A helix that mixes greasy and charged side chains sets a binder an awkward problem: covering the hydrocarbon is rewarding, but any polar group buried along the way needs a partner to replace its water. The site considered here, on a lysozyme from Lachnospiraceae, is such a helix, with a strand on one side and loops on the other. The binder is a 125-residue nanobody. All structures and binding outcomes below come from computation, not experiment.

Target sequence: MIDVRRAVIKLDGFAEDDAEDIRRCLMTLYSVRVGEQPLDRDFGIDNSFLDRPVNIAKNLFALEVIEKTKKYEKRAEVDKVEYEFQKTGQMIPIIYLKKRGDEA

Starting nanobody: QVQLVESGGGVVQPGRSLRLSCAASGSVSSLKIMGWYRQAPGKQRELVASIVIAISQTNYADSVKGRFTISRDNSKNTMYLQMNSLKPEDTAVYYCYALDPYGFRGGDVTGSSYWGQGTQVTVSS

In silico complex, binder last:
Amino acid sequence: MIDVRRAVIKLDGFAEDDAEDIRRCLMTLYSVRVGEQPLDRDFGIDNSFLDRPVNIAKNLFALEVIEKTKKYEKRAEVDKVEYEFQKTGQMIPIIYLKKRGDEA
Amino acid sequence: QVQLVESGGGVVQPGRSLRLSCAASGSVSSLKIMGWYRQAPGKQRELVASIVIAISQTNYADSVKGRFTISRDNSKNTMYLQMNSLKPEDTAVYYCYALDPYGFRGGDVTGSSYWGQGTQVTVSS
Repeated sequence: MIDVRRAVIKLDGFAEDDAEDIRRCLMTLYSVRVGEQPLDRDFGIDNSFLDRPVNIAKNLFALEVIEKTKKYEKRAEVDKVEYEFQKTGQMIPIIYLKKRGDEA
Repeated sequence: QVQLVESGGGVVQPGRSLRLSCAASGSVSSLKIMGWYRQAPGKQRELVASIVIAISQTNYADSVKGRFTISRDNSKNTMYLQMNSLKPEDTAVYYCYALDPYGFRGGDVTGSSYWGQGTQVTVSS
């Protein structure tokens, strides 16, 4: 089972001031469940699929992280999502982010 | 709607290679995940390989890691499974699979899933 609350955030290619601010924003985004933020019910991660079979859950979690990061943190884009398996059967996601490619 | 058409299956000797293709047509821009499942006689259908399209991130079943490679040609909306060092245990019907998890407003987490007709792969000496 994916332990979203213990997700690790790895930033690459950011200035130090930006990196700290982006990390803080992303930690908040990834730790909130969808529907828990009264001012924006879409903010956060939808956990409804995380008890699915492991390879399906990994794909759906990666997709959710990609879409929410795109929506709520415009300075970053997800590069990859890896997982560290725990003896308990839990997985800790490791989310790698890079500077968003400029669309301009 | 999305249609998936597999090709490339066949009968081969152990140690040889095959390349499966899956051509996707229709509303393909909505697809988020694609992959390959297989079903051997008397066994449950199992995930072989998958790709998260937006970041080209691949996942593999342990039994095929290092031997199989999933890839995708965005310009042709075609997904491939390169199967090297084939073993008799790889004998199965292989199915192309695609998912738009948000296609019906996310109300069904199995969502809009699409399956190909299947292509037989037989590895025998």

Residues are numbered sequentially along each chain, not by an antibody scheme. At the outset, the binder's CDR1 lies against Asn59, Leu63 and Glu67 of the target helix. CDR2 spans from the target's Asn59 and Ile66 to its strand residues Lys80 and Val81, while CDR3 touches the target's Leu63 and Arg52. Each step changes the binder and is compared with the working design, the best one so far.

## Step 1: Q57R/Y102N

The binder's Gln57, in CDR2, packs against the target's Lys80 and Val81 and hydrogen-bonds to the Val81 backbone. Tyr102, in CDR3, has no lasting contact. The double variant is predicted to bind more weakly and is set aside. It cannot be placed on the target with confidence. Arginine may disrupt the glutamine's hydrogen bond while bringing positive charge near Lys80, but the two changes cannot be separated here.

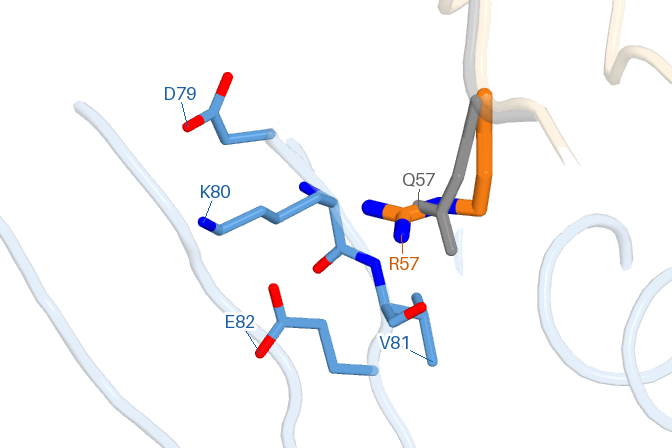
Q57R laid onto the earlier pose beside target residues Asp79, Lys80, Val81 and Glu82, with the old side chain gray, the new one orange and the target's residues blue. These views use one predicted model apiece and draw its polar contacts as dashes; a bond that most other predictions lack is treated as absent in the text.

## Step 2: S112K

Ser112, late in the binder's CDR3, has no regular partner on the target. With lysine there, predicted affinity is essentially unchanged, and serine stays. The lysine finds no partner either, so its charge presumably remains in water.

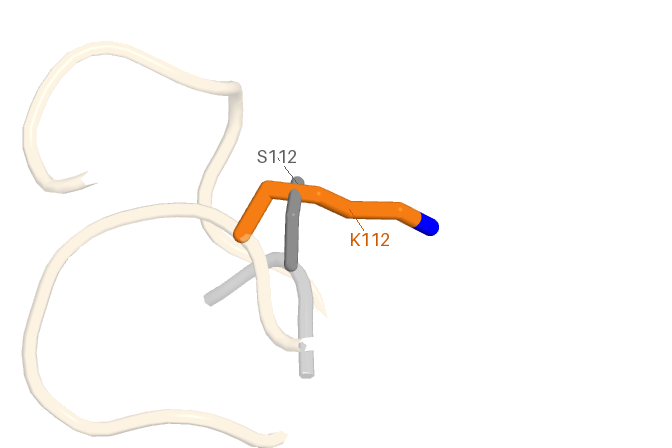
S112K, with no target residue near enough to draw.

## Step 3: K32W

Lys32 of CDR1 rests on the target's Leu63 and forms a salt bridge with its Glu67. The tryptophan variant is expected to be a weaker binder and is dropped. No reliable pose emerges. An indole ring cannot pair with a carboxylate as lysine does, and its rigid bulk may fit poorly against the helix.

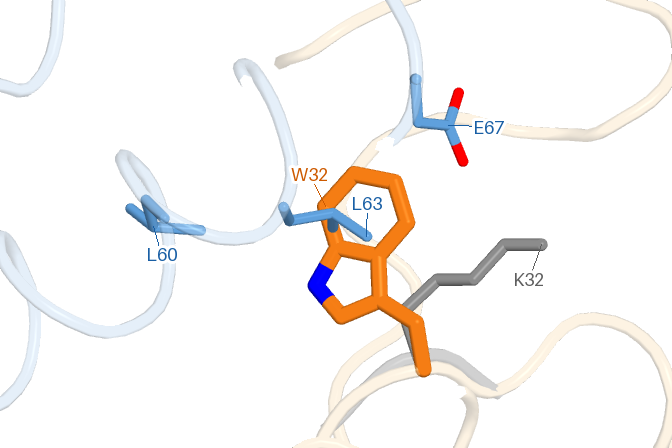
K32W laid onto the earlier pose, near the target's Leu60, Leu63 and Glu67.

## Step 4: S50Y

The binder's Ser50, in CDR2, hydrogen-bonds to the target's Asn59. Predicted affinity falls with tyrosine, so the change is not kept. The position of the binder becomes uncertain. Tyrosine also has a hydroxyl, but carries it at the far end of a ring, probably overshooting the asparagine and crowding the interface.

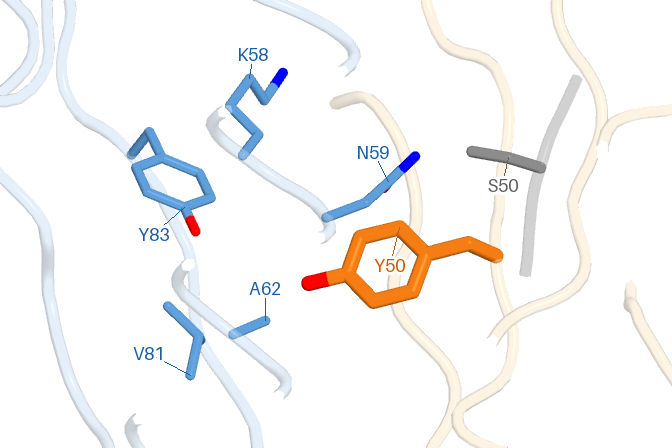
S50Y with the target's Lys58, Asn59, Ala62, Val81 and Tyr83.

## Step 5: P101L

Pro101 of CDR3 lies against the target's Leu63. The leucine variant is predicted to bind more tightly and becomes the working design. Leu101 keeps the Leu63 contact, and the binder's Phe104 now meets the target's Asp46. Since proline restricts the backbone, its removal may let the loop settle more comfortably, whatever the new side chain adds.

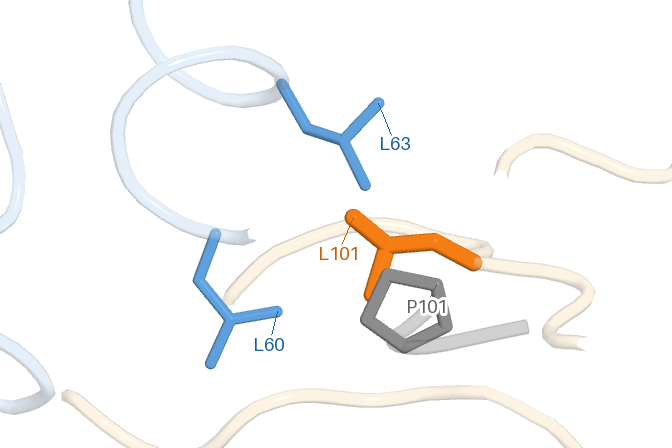
P101L beside the target's Leu60 and Leu63.

## Step 6: V52I/L101K

Val52 of CDR2 only grazes the target's Asn59, Ala62, Leu63 and Ile66, while the binder's Leu101 packs against Leu63. Together the changes are predicted to bind better, and both are carried forward. Ile52 grazes the same residues, and Lys101 has no persistent contact. The binder also loses contacts from Phe104 to the target's Glu64 and from the Gly107 backbone to the target's Ser48. These contacts do not explain the gain. Slightly fuller packing or attraction to the helix's glutamates is conceivable, but neither change can be credited alone.

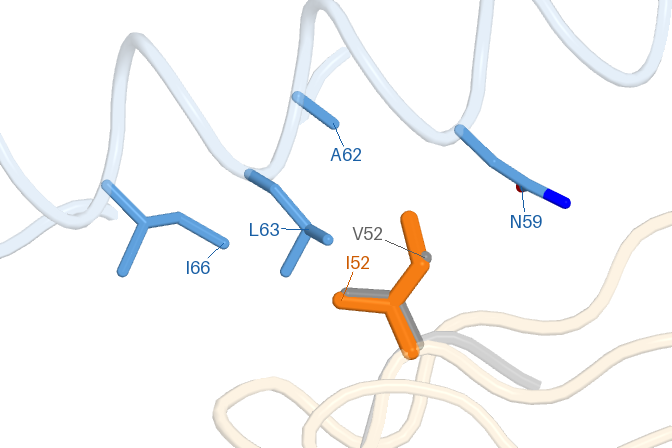
V52I among the target's Asn59, Ala62, Leu63 and Ile66.

## Step 7: Q57L/R105Y

In the working design, Gln57 touches the target's Lys80 and hydrogen-bonds to its Val81 backbone, while Arg105 of CDR3 has no settled partner. This pair is predicted to bind far worse and is discarded. No trustworthy pose remains. Leucine cannot hydrogen-bond through its side chain, and both variants lacking Gln57 have fared poorly, which suggests that the amide matters. Each, however, carries a second change.

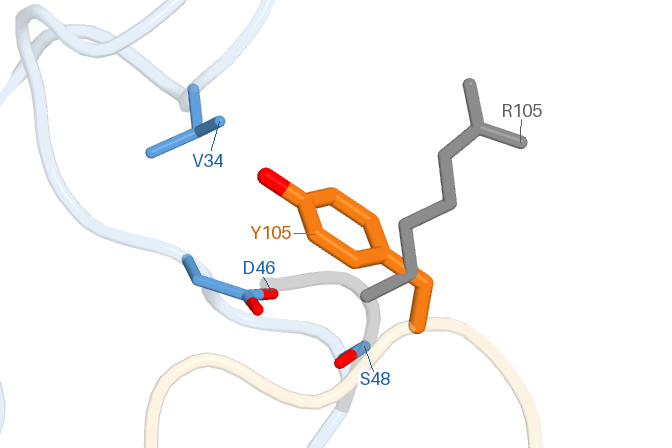
R105Y near the target's Val34, Asp46 and Ser48.

## Step 8: S50T

The binder's Ser50 still hydrogen-bonds to the target's Asn59. With threonine, predicted binding is about the same, and serine is retained. Thr50 preserves the bond and also packs against that asparagine, while the binder's Gln57 adds contact with the target's Val81. Set beside tyrosine, this suggests room for an extra methyl group, provided the hydroxyl stays close to the backbone.

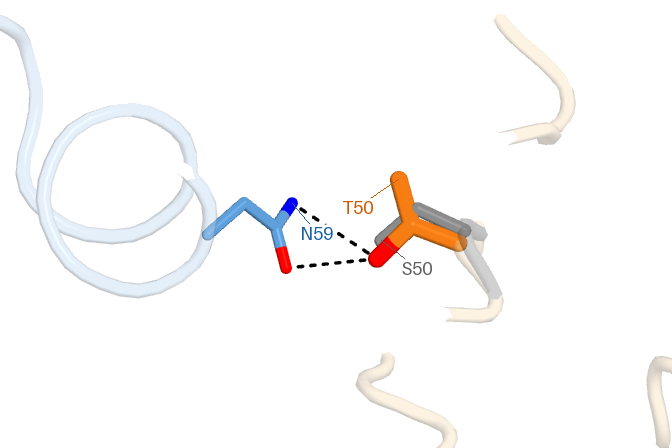
S50T next to the target's Asn59.

## Step 9: I55L/G107E

Ile55 of CDR2 packs against the target's Ile66 and Asp79, and the backbone of Gly107, in CDR3, hydrogen-bonds to the target's Arg52. Predicted affinity holds level, and neither change is adopted. Leu55 keeps both neighbours and also reaches the target's Val78 and Lys80, while the binder's Leu47 meets the target's Ile56. Glu107 makes no lasting contact. Leucine seems an adequate hydrophobic substitute, although opposing effects could be cancelling.

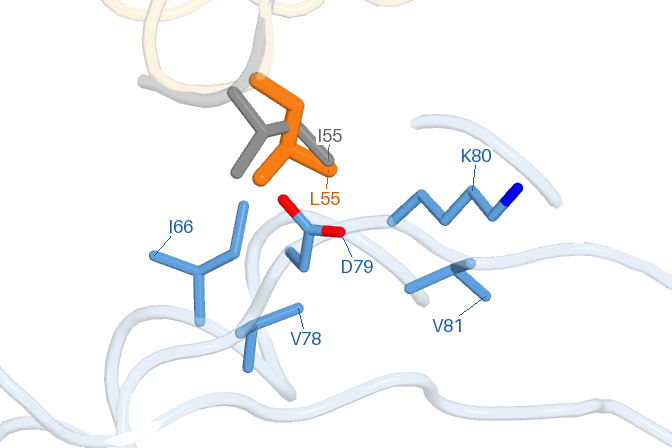
I55L with the target's Ile66, Val78, Asp79, Lys80 and Val81.

## Step 10: G107I

Here the binder's Gly107, with its backbone bond to the target's Arg52, is changed alone. The variant is predicted to bind about as well, and glycine remains. Ile107 has no regular contact with the target. Since the hydrogen bond disappears without evident cost, it probably contributes little.

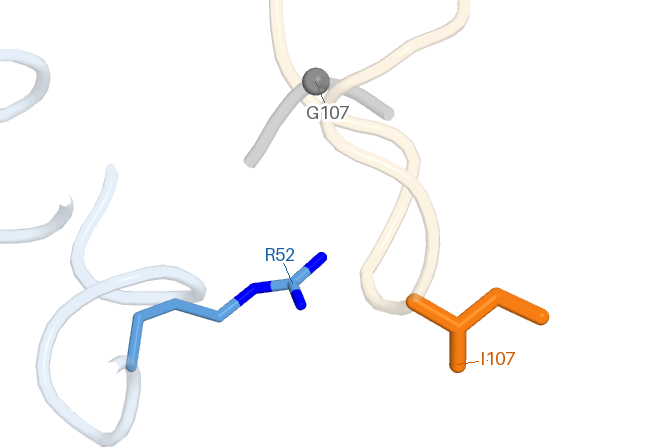
G107I near the target's Arg52, with the old binder laid onto the new pose.

## Step 11: I55N

The binder's Ile55 sits between helix and strand, against the target's Ile66 and Asp79. The asparagine variant is expected to be a weaker binder and is rejected. Asn55 still touches Ile66 and gains a hydrogen bond to the Asp79 backbone. The binder's Ile52 and Gln57 also pick up contacts with the target's Ala62 and Val81, respectively. A likely reading is that the new bond does not repay the cost of stripping water from an amide and giving up hydrophobic cover.

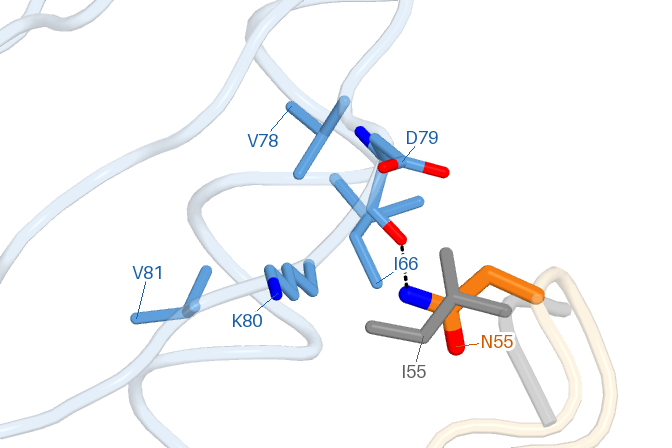
I55N with the target's Ile66, Val78, Asp79, Lys80 and Val81.

## Step 12: Y102N

In the working design, Tyr102 lies on the target's Leu63 and Glu64 and hydrogen-bonds to the glutamate. Asparagine leaves predicted affinity much as it was and is not taken up. Asn102 holds no steady contact, though the binder's Gln57 gains one with the target's Val81. The tyrosine's contacts thus appear dispensable. This also points toward Q57R as the trouble in step 1, although the surrounding design was different then.

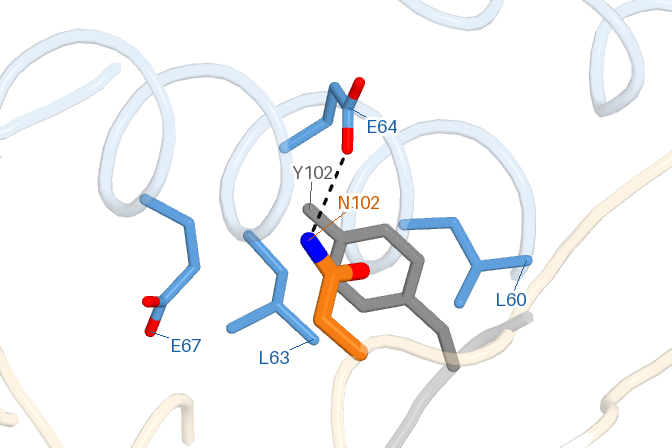
Y102N near the target's Leu60, Leu63, Glu64 and Glu67.

## Step 13: Y102M

The same binder tyrosine, with its hold on the target's Leu63 and Glu64, is now exchanged for methionine. Predicted binding is comparable, so Tyr102 stays. Met102 spreads over the target's Leu60, Leu63 and Glu64 without the hydrogen bond. Aromatic, small polar and flexible nonpolar residues all perform alike here, suggesting that the interface depends little on this side chain.

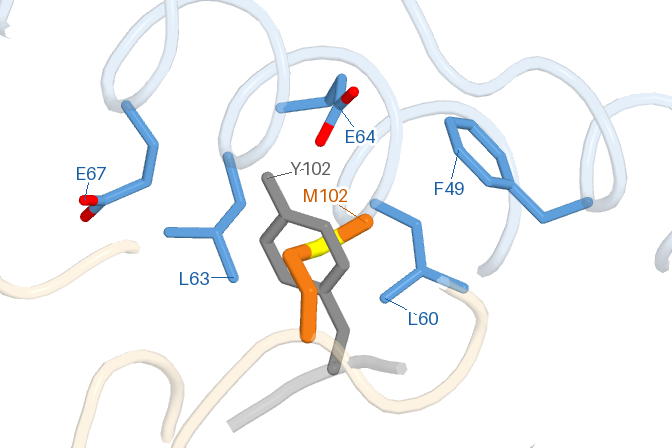
Y102M with the target's Phe49, Leu60, Leu63, Glu64 and Glu67.

## Step 14: L99V

Leu99, near the start of CDR3, brushes the target's Leu60 and Leu63. With valine the binder is predicted to bind worse, and the change is abandoned. Val99 makes no consistent contact, but so light a touch is a thin explanation for the loss. Valine branches right beside the backbone and may unsettle the base of the loop.

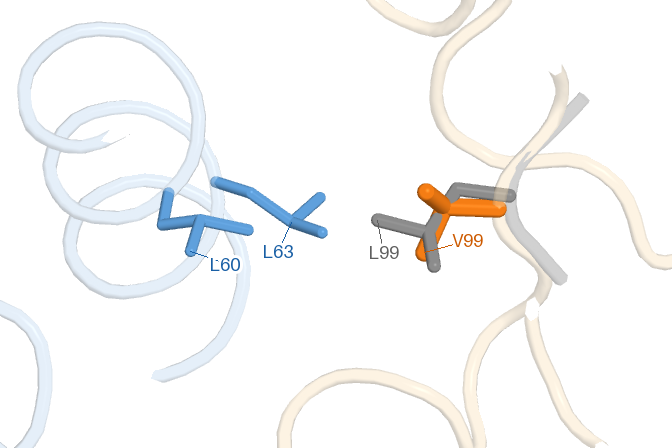
L99V near the target's Leu60 and Leu63.

## Step 15: I55K/G103K

The binder's Ile55 packs against the target's Ile66 and Asp79, while Gly103 of CDR3 only skims the target's Asp46. Predicted affinity falls sharply, and the working design stands. The variant has no dependable pose, despite an aspartate near each changed position. Lysine at 55 may bring charge into a hydrophobic contact, and lysine at 103 may strain a turn that needs glycine. Either or both could be responsible.

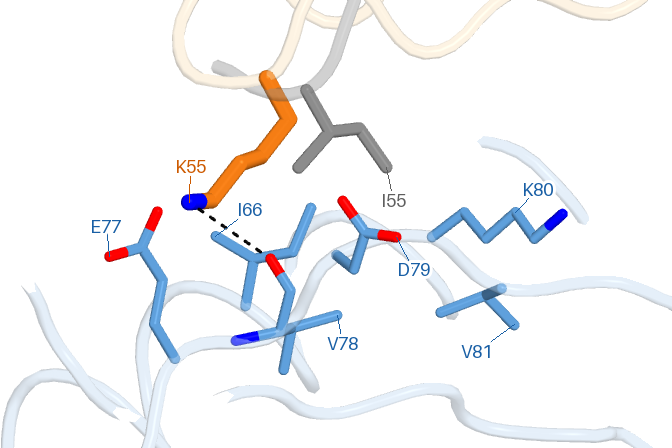
I55K with the target's Ile66, Glu77, Val78, Asp79, Lys80 and Val81.

## Step 16: G107S

The binder's Gly107 meets the target's Arg52 through its backbone. The serine variant is expected to be an equally good binder, and glycine is kept. Ser107 lightly touches the target's Val34, Asp46 and Ser48 instead, and the binder's Phe104 regains the target's Glu64. This stretch of loop seems able to trade one weak contact for another.

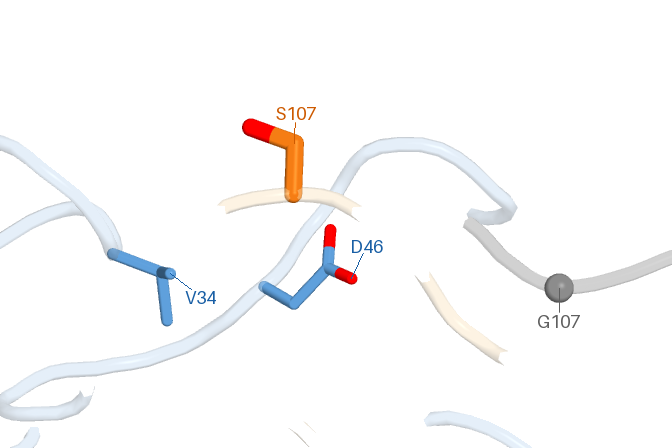
G107S near the target's Val34 and Asp46, with the old binder laid onto the new pose.

## Step 17: G107D

Aspartate now replaces the binder's Gly107, whose backbone partner is the target's Arg52. Predicted affinity hardly moves, and the change is not retained. Like glutamate before it, Asp107 forms no salt bridge with the arginine, nor any other stable contact. A nearby opposite charge probably offers little when the loop can leave the side chain in water.

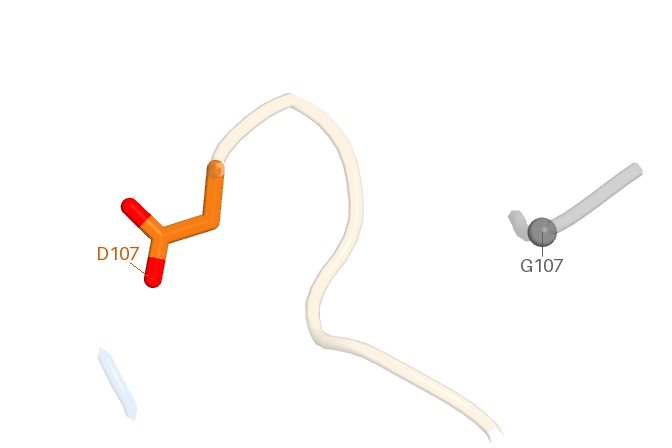
G107D, with the old binder laid onto the new pose and no target residue close enough to draw.

## Step 18: L99A

The binder's Leu99 is in glancing contact with the target's Leu60 and Leu63. The alanine variant is predicted to bind far more tightly and becomes the working design. Ala99 itself has no steady contact, but the interface shifts around it. The binder's Ile52 now packs against the target's Leu63, and its Gln57 against Val81. Binder Leu47 moves from the target's Asn55 to Ile56, while binder Lys32 lets go of Leu63 and Glu67. A small, unbranched residue may allow CDR3 and its neighbours to seat better, relief that the branched valine would not provide.

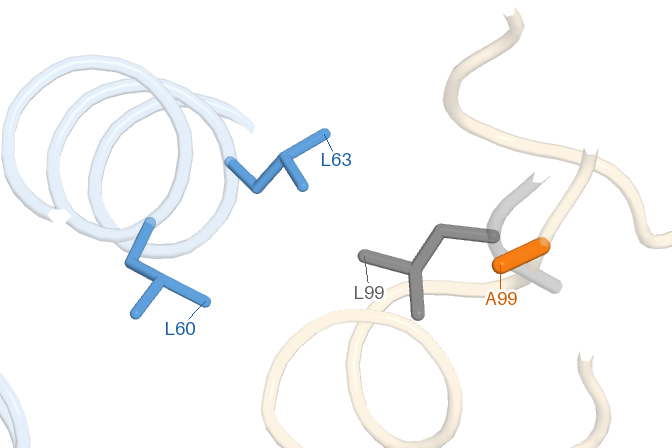
L99A near the target's Leu60 and Leu63.

## What the target asks of a binder

The best design overall carries V52I/L99A/P101K. It is predicted to bind far better than the starting nanobody, and its interface is modelled with confidence.

Final nanobody: QVQLVESGGGVVQPGRSLRLSCAASGSVSSLKIMGWYRQAPGKQRELVASIIIAISQTNYADSVKGRFTISRDNSKNTMYLQMNSLKPEDTAVYYCYAADKYGFRGGDVTGSSYWGQGTQVTVSS

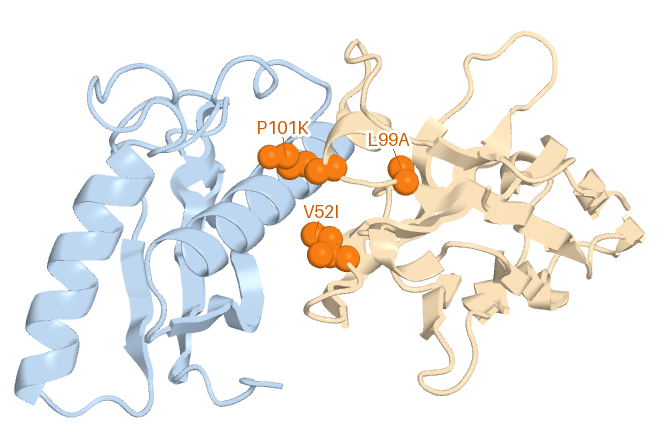
The final complex, with the target pale blue, the binder pale orange and the side chains that differ from the start as orange spheres.

The predictions favor hydrophobic cover along the target helix. The binder's Ile33 and Ile52 meet Leu63, its Leu47 meets Ile56, and its Phe104 lies across Ile56, Asn59 and Leu60. Binder position 55 seems best served by isoleucine or leucine, against the target's Ile66 and Val78.

Polar groups are favored where they have well-placed partners. Binder position 50 suits a small hydroxyl residue for the target's Asn59, and glutamine at 57 reaches the target's Val81 backbone. In the final model, the binder's Lys101 pairs with the target's Glu64 and Glu67 while packing against Leu63. The binder's Arg105 pairs with the target's Asp46, rests on Phe49 and Leu60, and makes a backbone hydrogen bond to Arg52. The value of these two basic residues is inferred from the pose, since neither was tested alone.

At binder position 99 the predictions favor alanine over leucine or valine, apparently for the room it leaves. They argue against large aromatics at 32 and 50, a polar residue at 55 and, less certainly, replacing Gln57. Positions 102, 107 and 112 tolerate the substitutions tried without predicted gain, so the fit around the helix looks more rewarding than extra contacts at the margins.